A glutamate juts from a helix of the ABM domain-containing protein of an Acidobacteriota bacterium, its negative charge flanked by a lysine and several hydrophobic side chains. That helix, a loop and the neighboring strands form the site for the nanobody studied here. All structures and binding effects below come from computation, and none has been measured.

The target sequence is: MFARNVTFHVKPNQLKEVASKFEKEILPILRKANGFRDQITMSRNSDETVGISLWNNKAELDAYTRDTDPQVVKLLEPFITGTPDVRTYEVSASTSHKYVLAA

The starting nanobody is: QVQLVESGGGLVQAGGSLTLSCVASGRDFSAYSMGWFRQAPGKEREFVAAISFSGSRTNYADSVKGRFTISRDDAKNTVYLQMNSLKPEETAVYYCAAFGWLIRDDNPEQVGYWGQGTQVTVSS

Modelled complex:
Amino acid sequence: MFARNVTFHVKPNQLKEVASKFEKEILPILRKANGFRDQITMSRNSDETVGISLWNNKAELDAYTRDTDPQVVKLLEPFITGTPDVRTYEVSASTSHKYVLAA
Amino acid sequence: QVQLVESGGGLVQAGGSLTLSCVASGRDFSAYSMGWFRQAPGKEREFVAAISFSGSRTNYADSVKGRFTISRDDAKNTVYLQMNSLKPEETAVYYCAAFGWLIRDDNPEQVGYWGQGTQVTVSS
Repeated sequence: MFARNVTFHVKPNQLKEVASKFEKEILPILRKANGFRDQITMSRNSDETVGISLWNNKAELDAYTRDTDPQVVKLLEPFITGTPDVRTYEVSASTSHKYVLAA
Repeated sequence: QVQLVESGGGLVQAGGSLTLSCVASGRDFSAYSMGWFRQAPGKEREFVAAISFSGSRTNYADSVKGRFTISRDDAKNTVYLQMNSLKPEETAVYYCAAFGWLIRDDNPEQVGYWGQGTQVTVSS
């Protein structure tokens, strides 16, 4: 299982709009992607947002990154300042897949 | 799928200028952020420059800031790299790259598509 971490900063006073955009438009795109398993999105009070997506394997994450991620980027980029930090990780442990979690 | 074809490489004297072009086909070019990487013999492929899908944001490697300029023309599905004041150590194969998020200078793993490369040789 692979994780993709995207950390970005949101323009002033736009955290609620970003959260709404994410739920209404971005999550449906992610749920249709082959190999998608989970999405965890977190924010700090100031402006920082962290999105962690979980994928079955590296090949399916790479296909998403190549072919689908540009649609998501286009939806988010108007709300973002600076350059996002994007990292890929191999998942060594997780408890979230034993439980039906609200997030 | 996206195909990227670089052109404009060649031999140039130190202090000279060269413009690289990369033409994209197969997908909507305007959806992708674009960039350039280079690889010198015996070295790892390194970041040179990137431009966001809208053209509003650019990033440059510190070694090229002020001398290189990246630009895009969505009507022609083309990204350009203007290279001025070229140095012999900038001799390398230059690769066009397409990606979603604008790349920082240390994250080539986020590249979705690579070109085949164009040789730039800077003579002393």

Numbering runs sequentially along each chain, without an antibody scheme. The glutamate is the target's Glu77, and the binder approaches the site with its three loops, CDR1, CDR2 and CDR3. Each variant is compared with the parent, the best design so far, and every swap is in the binder.

What does S54D do in CDR2, where Ser54 only grazes the target's Glu77? Predicted affinity is lower, and no reliable bound structure emerges. Aspartate probably brings one negative charge too close to another.

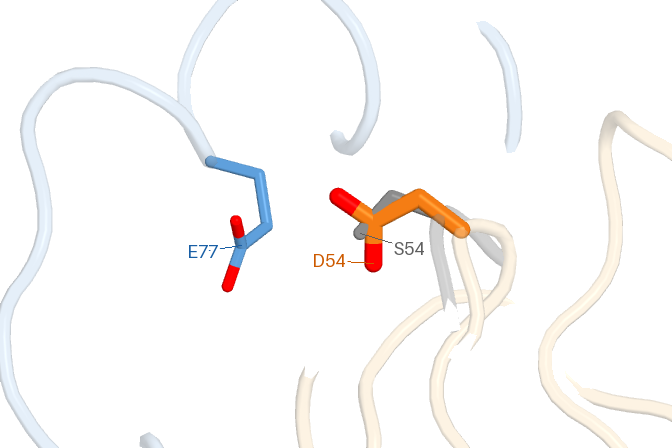
S54D is shown beside the target's Glu77, with the old side chain gray, the new one orange and target residues blue. Only one of the repeated predictions is pictured each time, with dashes for its possible hydrogen bonds; the description keeps to bonds found in a majority of the models.

How does G112Y fare in CDR3, where Gly112 lightly brushes the target's Arg66? This variant is inferior by the score, and its placement is uncertain. The ring may lack room, or the loop may need glycine's flexibility.

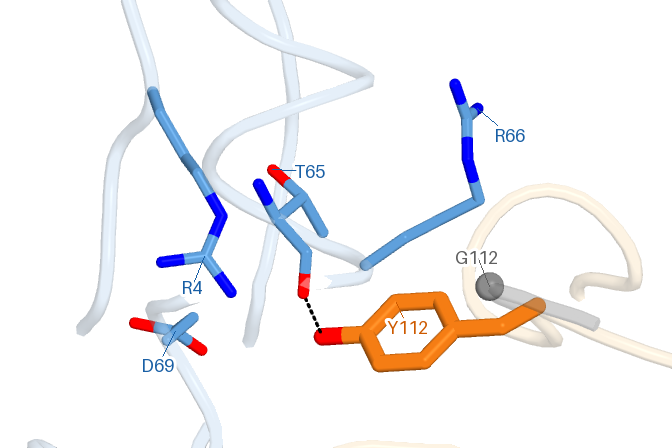
G112Y is shown with the target's Arg4, Thr65, Arg66 and Asp69.

Arg57 in CDR2 forms a salt bridge with the target's Glu77 and hydrogen-bonds to the backbone of Ile80, so what follows from R57I? The variant is expected to be a weaker binder and has no dependable pose. Isoleucine's side chain can make neither interaction, which likely explains the loss.

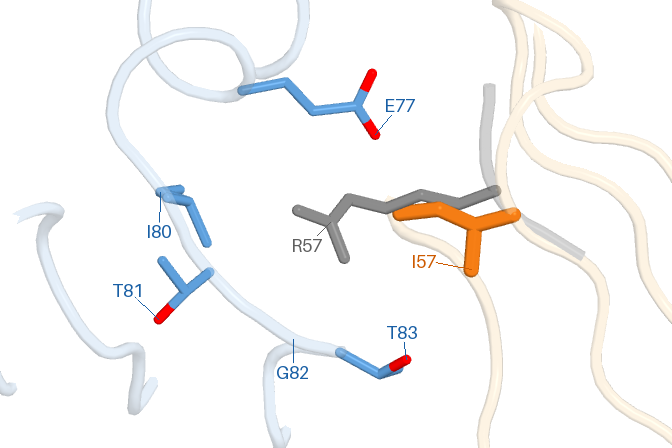
R57I is shown with the target's Glu77 and residues Ile80 to Thr83.

What about R104H and Q110V together in CDR3? Arg104 rests on the target's Thr83 and Asp85, while Gln110 hydrogen-bonds to Arg4 and Thr88 and lies against Val86. The pair is expected to hurt, and leaves the pose unsettled. Valine cannot supply glutamine's hydrogen bonds, but either swap could be responsible.

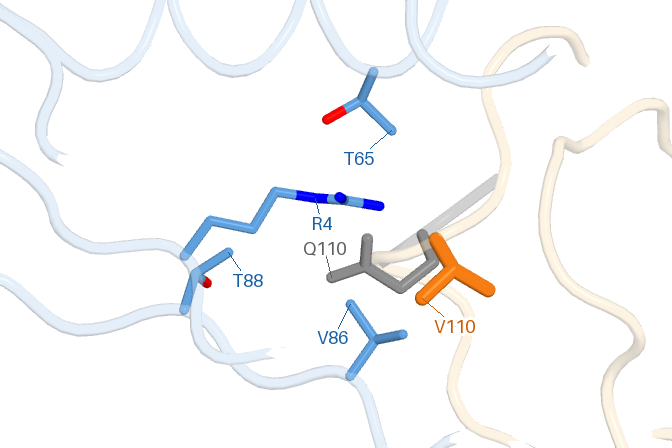
Q110V is shown with the target's Arg4, Thr65, Val86 and Thr88.

Phe53 in CDR2 lies across the target's Val73, Lys74 and Glu77, near the Arg57 salt bridge. What happens with F53Y plus R57S? Predicted affinity is much lower, with no trustworthy pose. Losing arginine again is a plausible cause, though tyrosine's share is unknown.

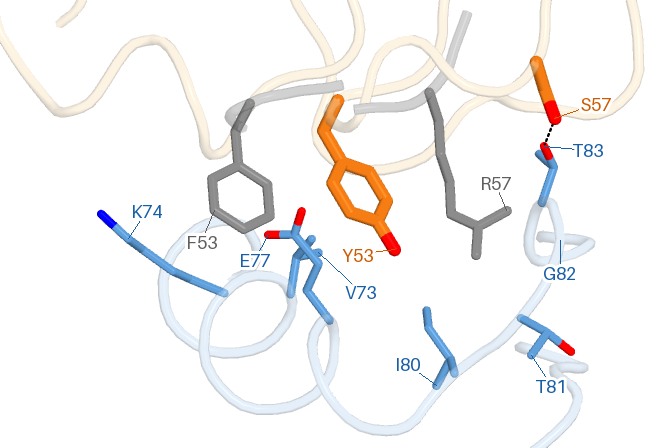
F53Y and R57S are shown with the target's Val73, Lys74, Glu77 and Ile80 to Thr83.

How does Q110H alone compare, given Gln110's hydrogen bonds to the target's Arg4 and Thr88? It is far inferior by the score and cannot be placed with confidence. Histidine is also polar, but its rigid ring may miss partners that a flexible amide reaches.

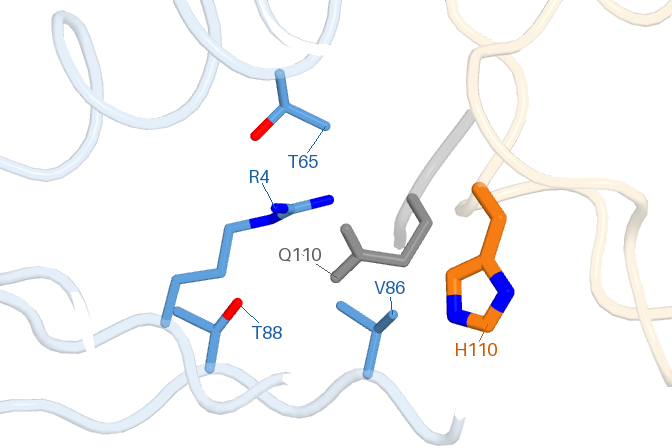
Q110H is shown with the target's Arg4, Thr65, Val86 and Thr88.

Tyr113 in CDR3 leans on the target's Arg66 and hydrogen-bonds to Asp67. What does Y113R make of these oppositely charged neighbors? The variant is expected to be a much weaker binder, and no clear pose results. Any attraction to Asp67 may be outweighed by repulsion from Arg66 and loss of the ring.

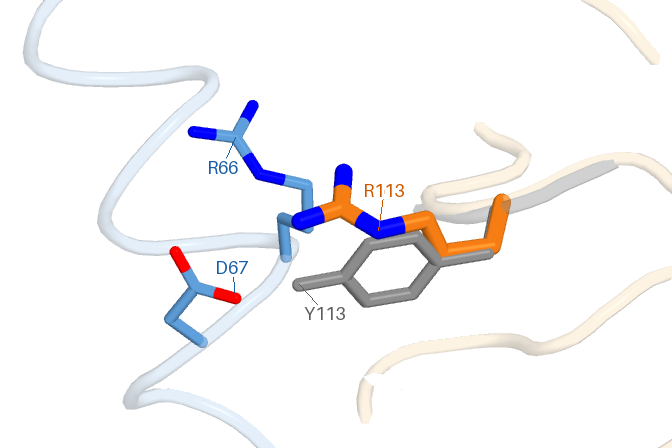
Y113R, laid onto the parent's pose, is shown with the target's Arg66 and Asp67.

And S54I with Y113F, changing both the serine that skims the target's Glu77 and the tyrosine bonded to Asp67? Together they are expected to hurt greatly, and the binding mode is unresolved. Each removes a hydroxyl beside an acidic residue, but their effects cannot be separated.

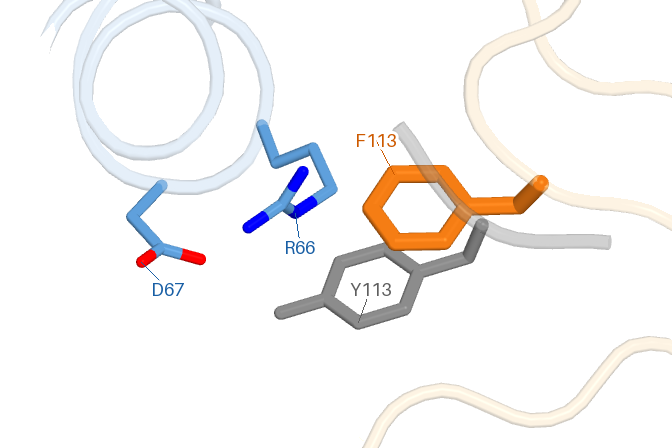
Y113F is shown with the target's Arg66 and Asp67.

What comes of I103V with R104H, where Ile103 in CDR3 just reaches the target's Thr83 and Arg104 lies on Thr83 and Asp85? Predicted affinity is far lower, again without a reliable structure. Histidine 104 now appears in two unfavorable pairs, which casts suspicion on it without isolating it.

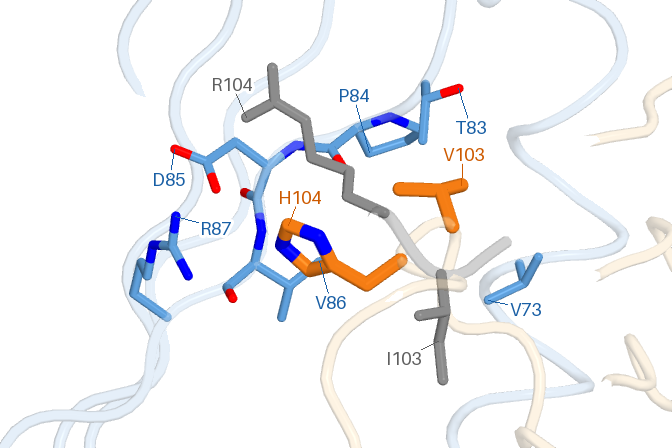
I103V and R104H, laid onto the parent's pose, are shown with the target's Val73 and Thr83 to Arg87.

What does F53Q do to the spot where Phe53 covers the target's Val73, Lys74 and Glu77? Predicted affinity is higher, and this variant becomes the parent. Gln53 still lies against Val73 and Lys74 and adds hydrogen bonds to the backbone of Pro70 and Lys74. The binder's Trp101 gains contact with Phe8 and a hydrogen bond to Asp69, while Arg57 loses its bond to Ile80. A side chain that both packs and hydrogen-bonds seems to suit this partly polar helix face.

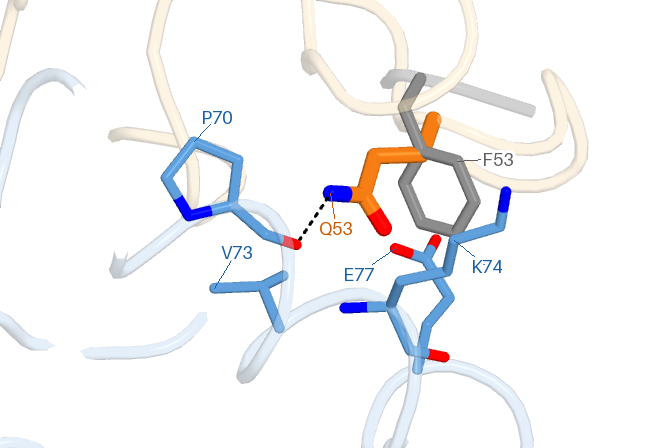
F53Q is shown with the target's Pro70, Val73, Lys74 and Glu77.

On this new parent, how does Y113I fare in place of the tyrosine touching the target's Arg66 and Asp67? It is inferior by the score. Ile113 keeps the packing against Arg66 but loses the hydrogen bond to Asp67, suggesting that packing alone is insufficient here.

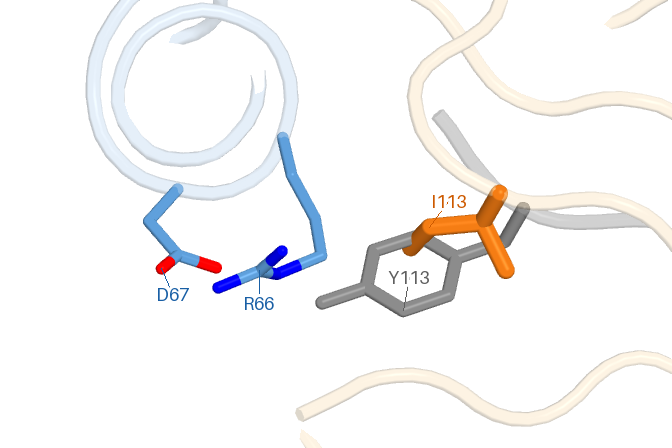
Y113I is shown with the target's Arg66 and Asp67.

What happens when R104S shortens the side chain lying on the target's Thr83 and Asp85? The variant is expected to be a stronger binder and is carried forward. Ser104 only brushes Thr83. Elsewhere, the binder's Ser54 gains a hydrogen bond to Glu77, while Gln53 loses its backbone bonds and its packing on Lys74. These contacts do not readily explain the gain, though less bulk may let CDR3 settle more easily.

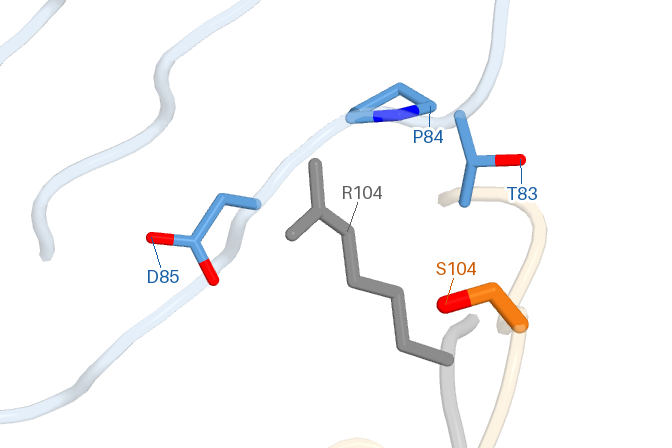
R104S is shown with the target's Thr83, Pro84 and Asp85.

Trp101 in CDR3 touches the target's Val6, Phe8, Val73, Leu76, Ile80, Pro84 and Val86, and hydrogen-bonds to Asp69. What is the effect of W101A? Predicted affinity is much lower, and no credible pose remains. A methyl group presumably leaves empty the hydrophobic pocket that the indole fills.

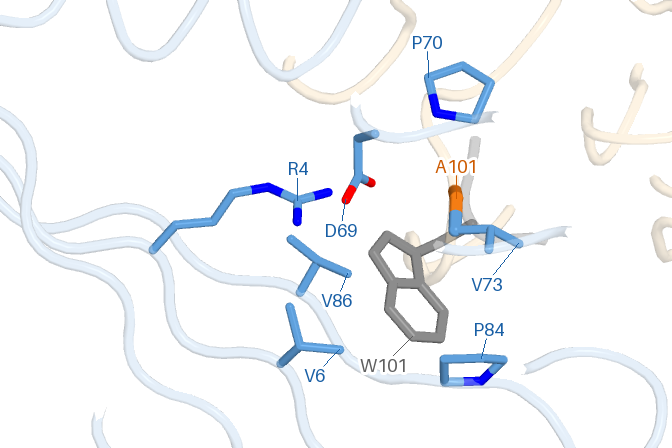
W101A is shown with the target's Arg4, Val6, Asp69, Pro70, Val73, Pro84 and Val86.

Arg57 now hydrogen-bonds to the backbone of the target's Gly82, so how does the polar swap R57N compare? It is expected to hurt badly. Asn57 makes only glancing contact with Glu77, and the binder's Asn107 loses its bond to the Val86 backbone. With isoleucine and serine, this points to a need for arginine's reach and perhaps its charge.

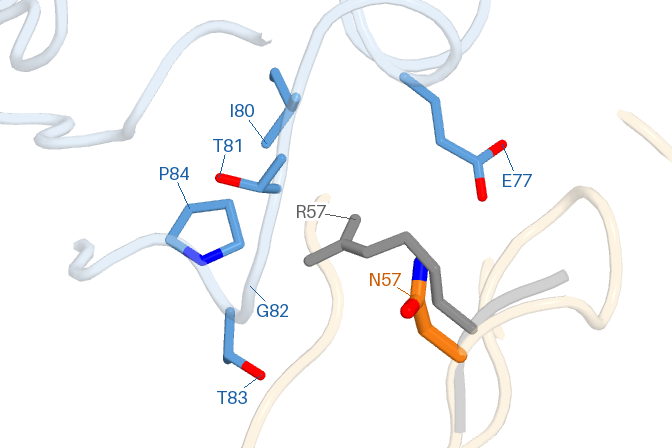
R57N is shown with the target's Glu77 and residues Ile80 to Pro84.

What do A31L and F99G do together, when Ala31 in CDR1 sits on the target's Pro70 and Phe99 in CDR3 has no lasting target contact? The variant is superior by the score, and both swaps enter the parent. Leu31 packs against Lys74, while Gly99 makes no regular contact. Gln53 recovers its backbone bonds and Lys74 packing, although the binder's Asn59 and Gln110 lose hydrogen bonds to Thr83 and Arg4, respectively. Leucine may suit lysine's hydrocarbon stem, or glycine may reshape CDR3, so neither earns the credit alone.

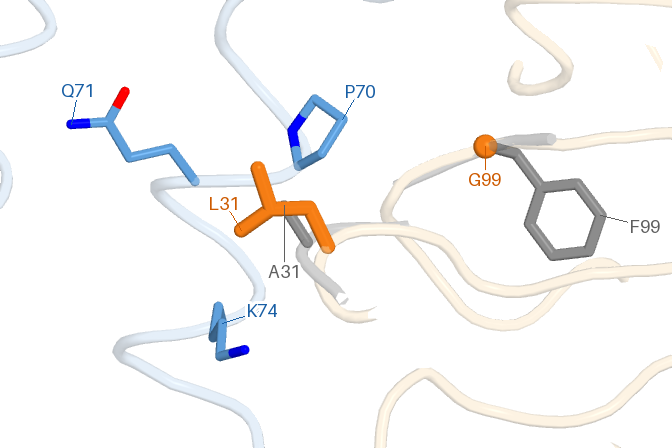
A31L and F99G are shown with the target's Pro70, Gln71 and Lys74.

Asn107 in CDR3 hydrogen-bonds to the backbone of the target's Val86, so what does N107R bring? Predicted affinity is lower. Arg107 lies along Asp85, Val86 and Arg87 and forms a salt bridge with Asp85, but gives up the backbone bond and approaches the positive Arg87. Those costs apparently exceed the new bridge's worth.

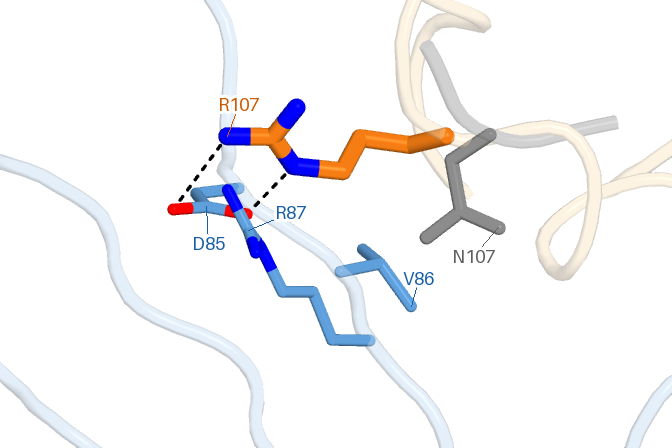
N107R is shown with the target's Asp85, Val86 and Arg87.

How does S52L fare in CDR2, where Ser52 hydrogen-bonds to the target's Glu77? The variant is expected to be a far weaker binder. Leu52 merely presses against Glu77. The binder's Arg57 and Gln110 regain bonds to Ile80 and Arg4, but Leu31 loses its Lys74 packing, Gln53 its Lys74 bond and Trp101 its Phe8 contact. Covering a carboxylate with hydrocarbon while removing its bonding partner is probably costly.

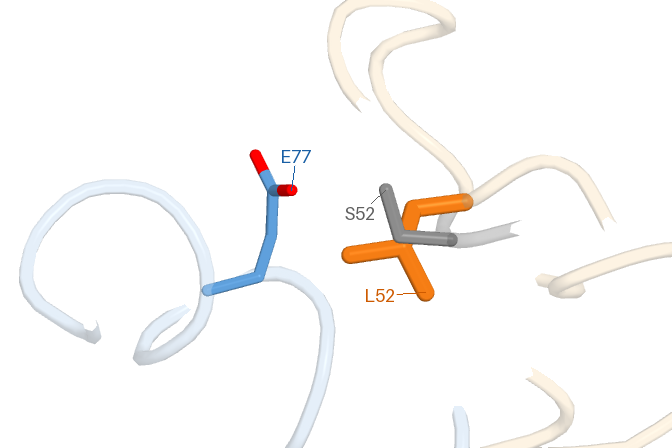
S52L is shown with the target's Glu77.

Ser30 in CDR1 hydrogen-bonds to the target's Lys74. What follows when S30E offers that lysine an opposite charge? The swap is expected to hurt. Glu30 hardly reaches Lys74, and the binder's Arg27 loses its contacts with Asp67, salt bridge included, although Glu109 gains a bond to the Thr88 backbone. The longer side chain may be poorly aimed and disturb CDR1.

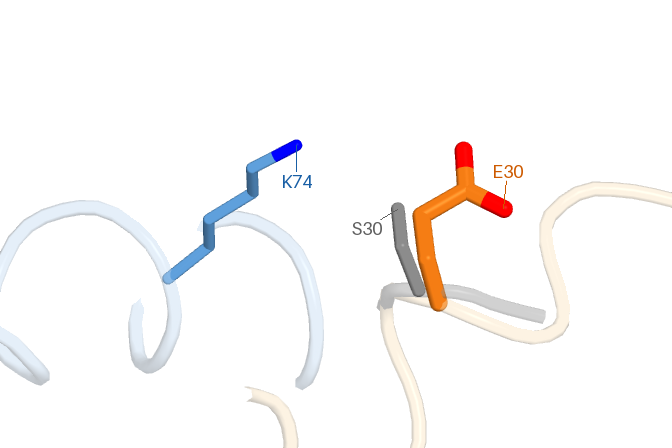
S30E is shown with the target's Lys74.

What about D106S in CDR3, where Asp106 began in a salt bridge with the target's Arg87 but has no persistent contact in this parent? Predicted affinity is higher, and the swap is kept. Ser106 hydrogen-bonds to the Pro84 backbone and pairs its own backbone with that of Val86. The binder's Ser104 now packs on Thr83, Asn107 bonds to the Pro84 backbone and Glu109 to the Thr88 backbone. Lost are Ser54's bond to Glu77, Arg57's packing on Ile80 and Trp101's bond to Asp69. A small, neutral residue likely lets the loop draw closer to the strand edge.

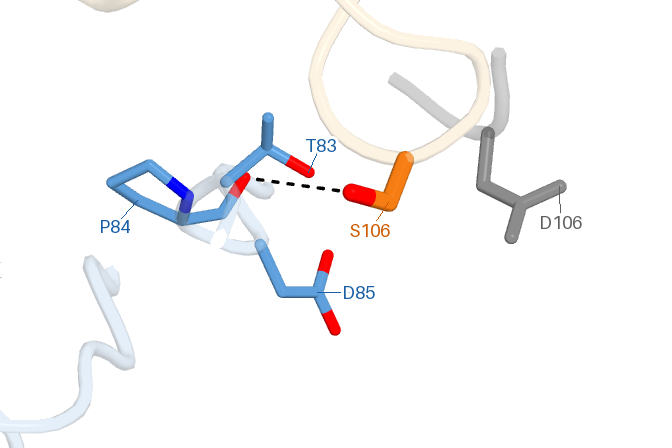
D106S is shown with the target's Thr83, Pro84 and Asp85, with the old binder laid onto the new pose.

That variant is the best overall, carrying A31L, F53Q, F99G, R104S and D106S. It is far superior to the start by the score, and its interface is predicted with confidence.

The final sequence is: QVQLVESGGGLVQAGGSLTLSCVASGRDFSLYSMGWFRQAPGKEREFVAAISQSGSRTNYADSVKGRFTISRDDAKNTVYLQMNSLKPEETAVYYCAAGGWLISDSNPEQVGYWGQGTQVTVSS

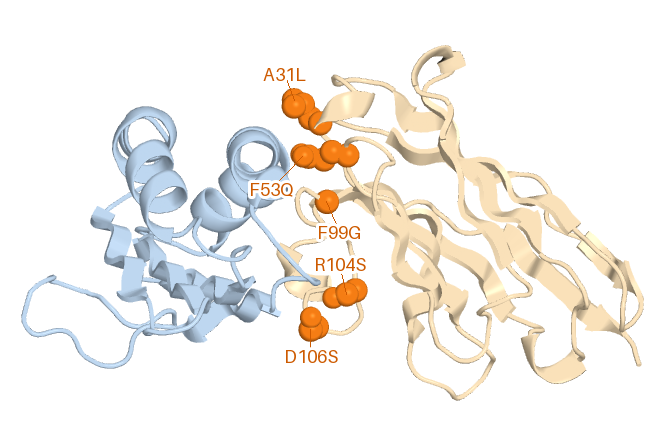
The final complex is shown with the target pale blue, the binder pale orange and the side chains that differ from the start as orange spheres.

The predictions favor a large aromatic anchor, the binder's Trp101, in the pocket lined by the target's Val6, Val73, Leu76, Ile80 and Pro84. Around it they favor polar side chains of the right length. Arg57 reaches the target's Glu77 and the Gly82 backbone, small Ser52 and Ser54 sit beside Glu77, and Gln53 bonds to the helix backbone. At the target's Arg66 and Asp67, Tyr113 supplies both packing and a hydroxyl, alongside the untested Arg27 and Tyr32.

Along the target's Thr83 to Thr88, the predictions favor serines at binder positions 104 and 106, asparagine at 107 and glutamine at 110, with hydrogen bonds to the target's backbone. Leu31 and Gly99 are supported only as a pair. They disfavor shrinking the anchor, shortening Arg57, placing acidic or greasy groups against Glu77, adding bulk at Gly112, and trading an existing hydrogen bond for a charge with a like-charged neighbor or poor aim.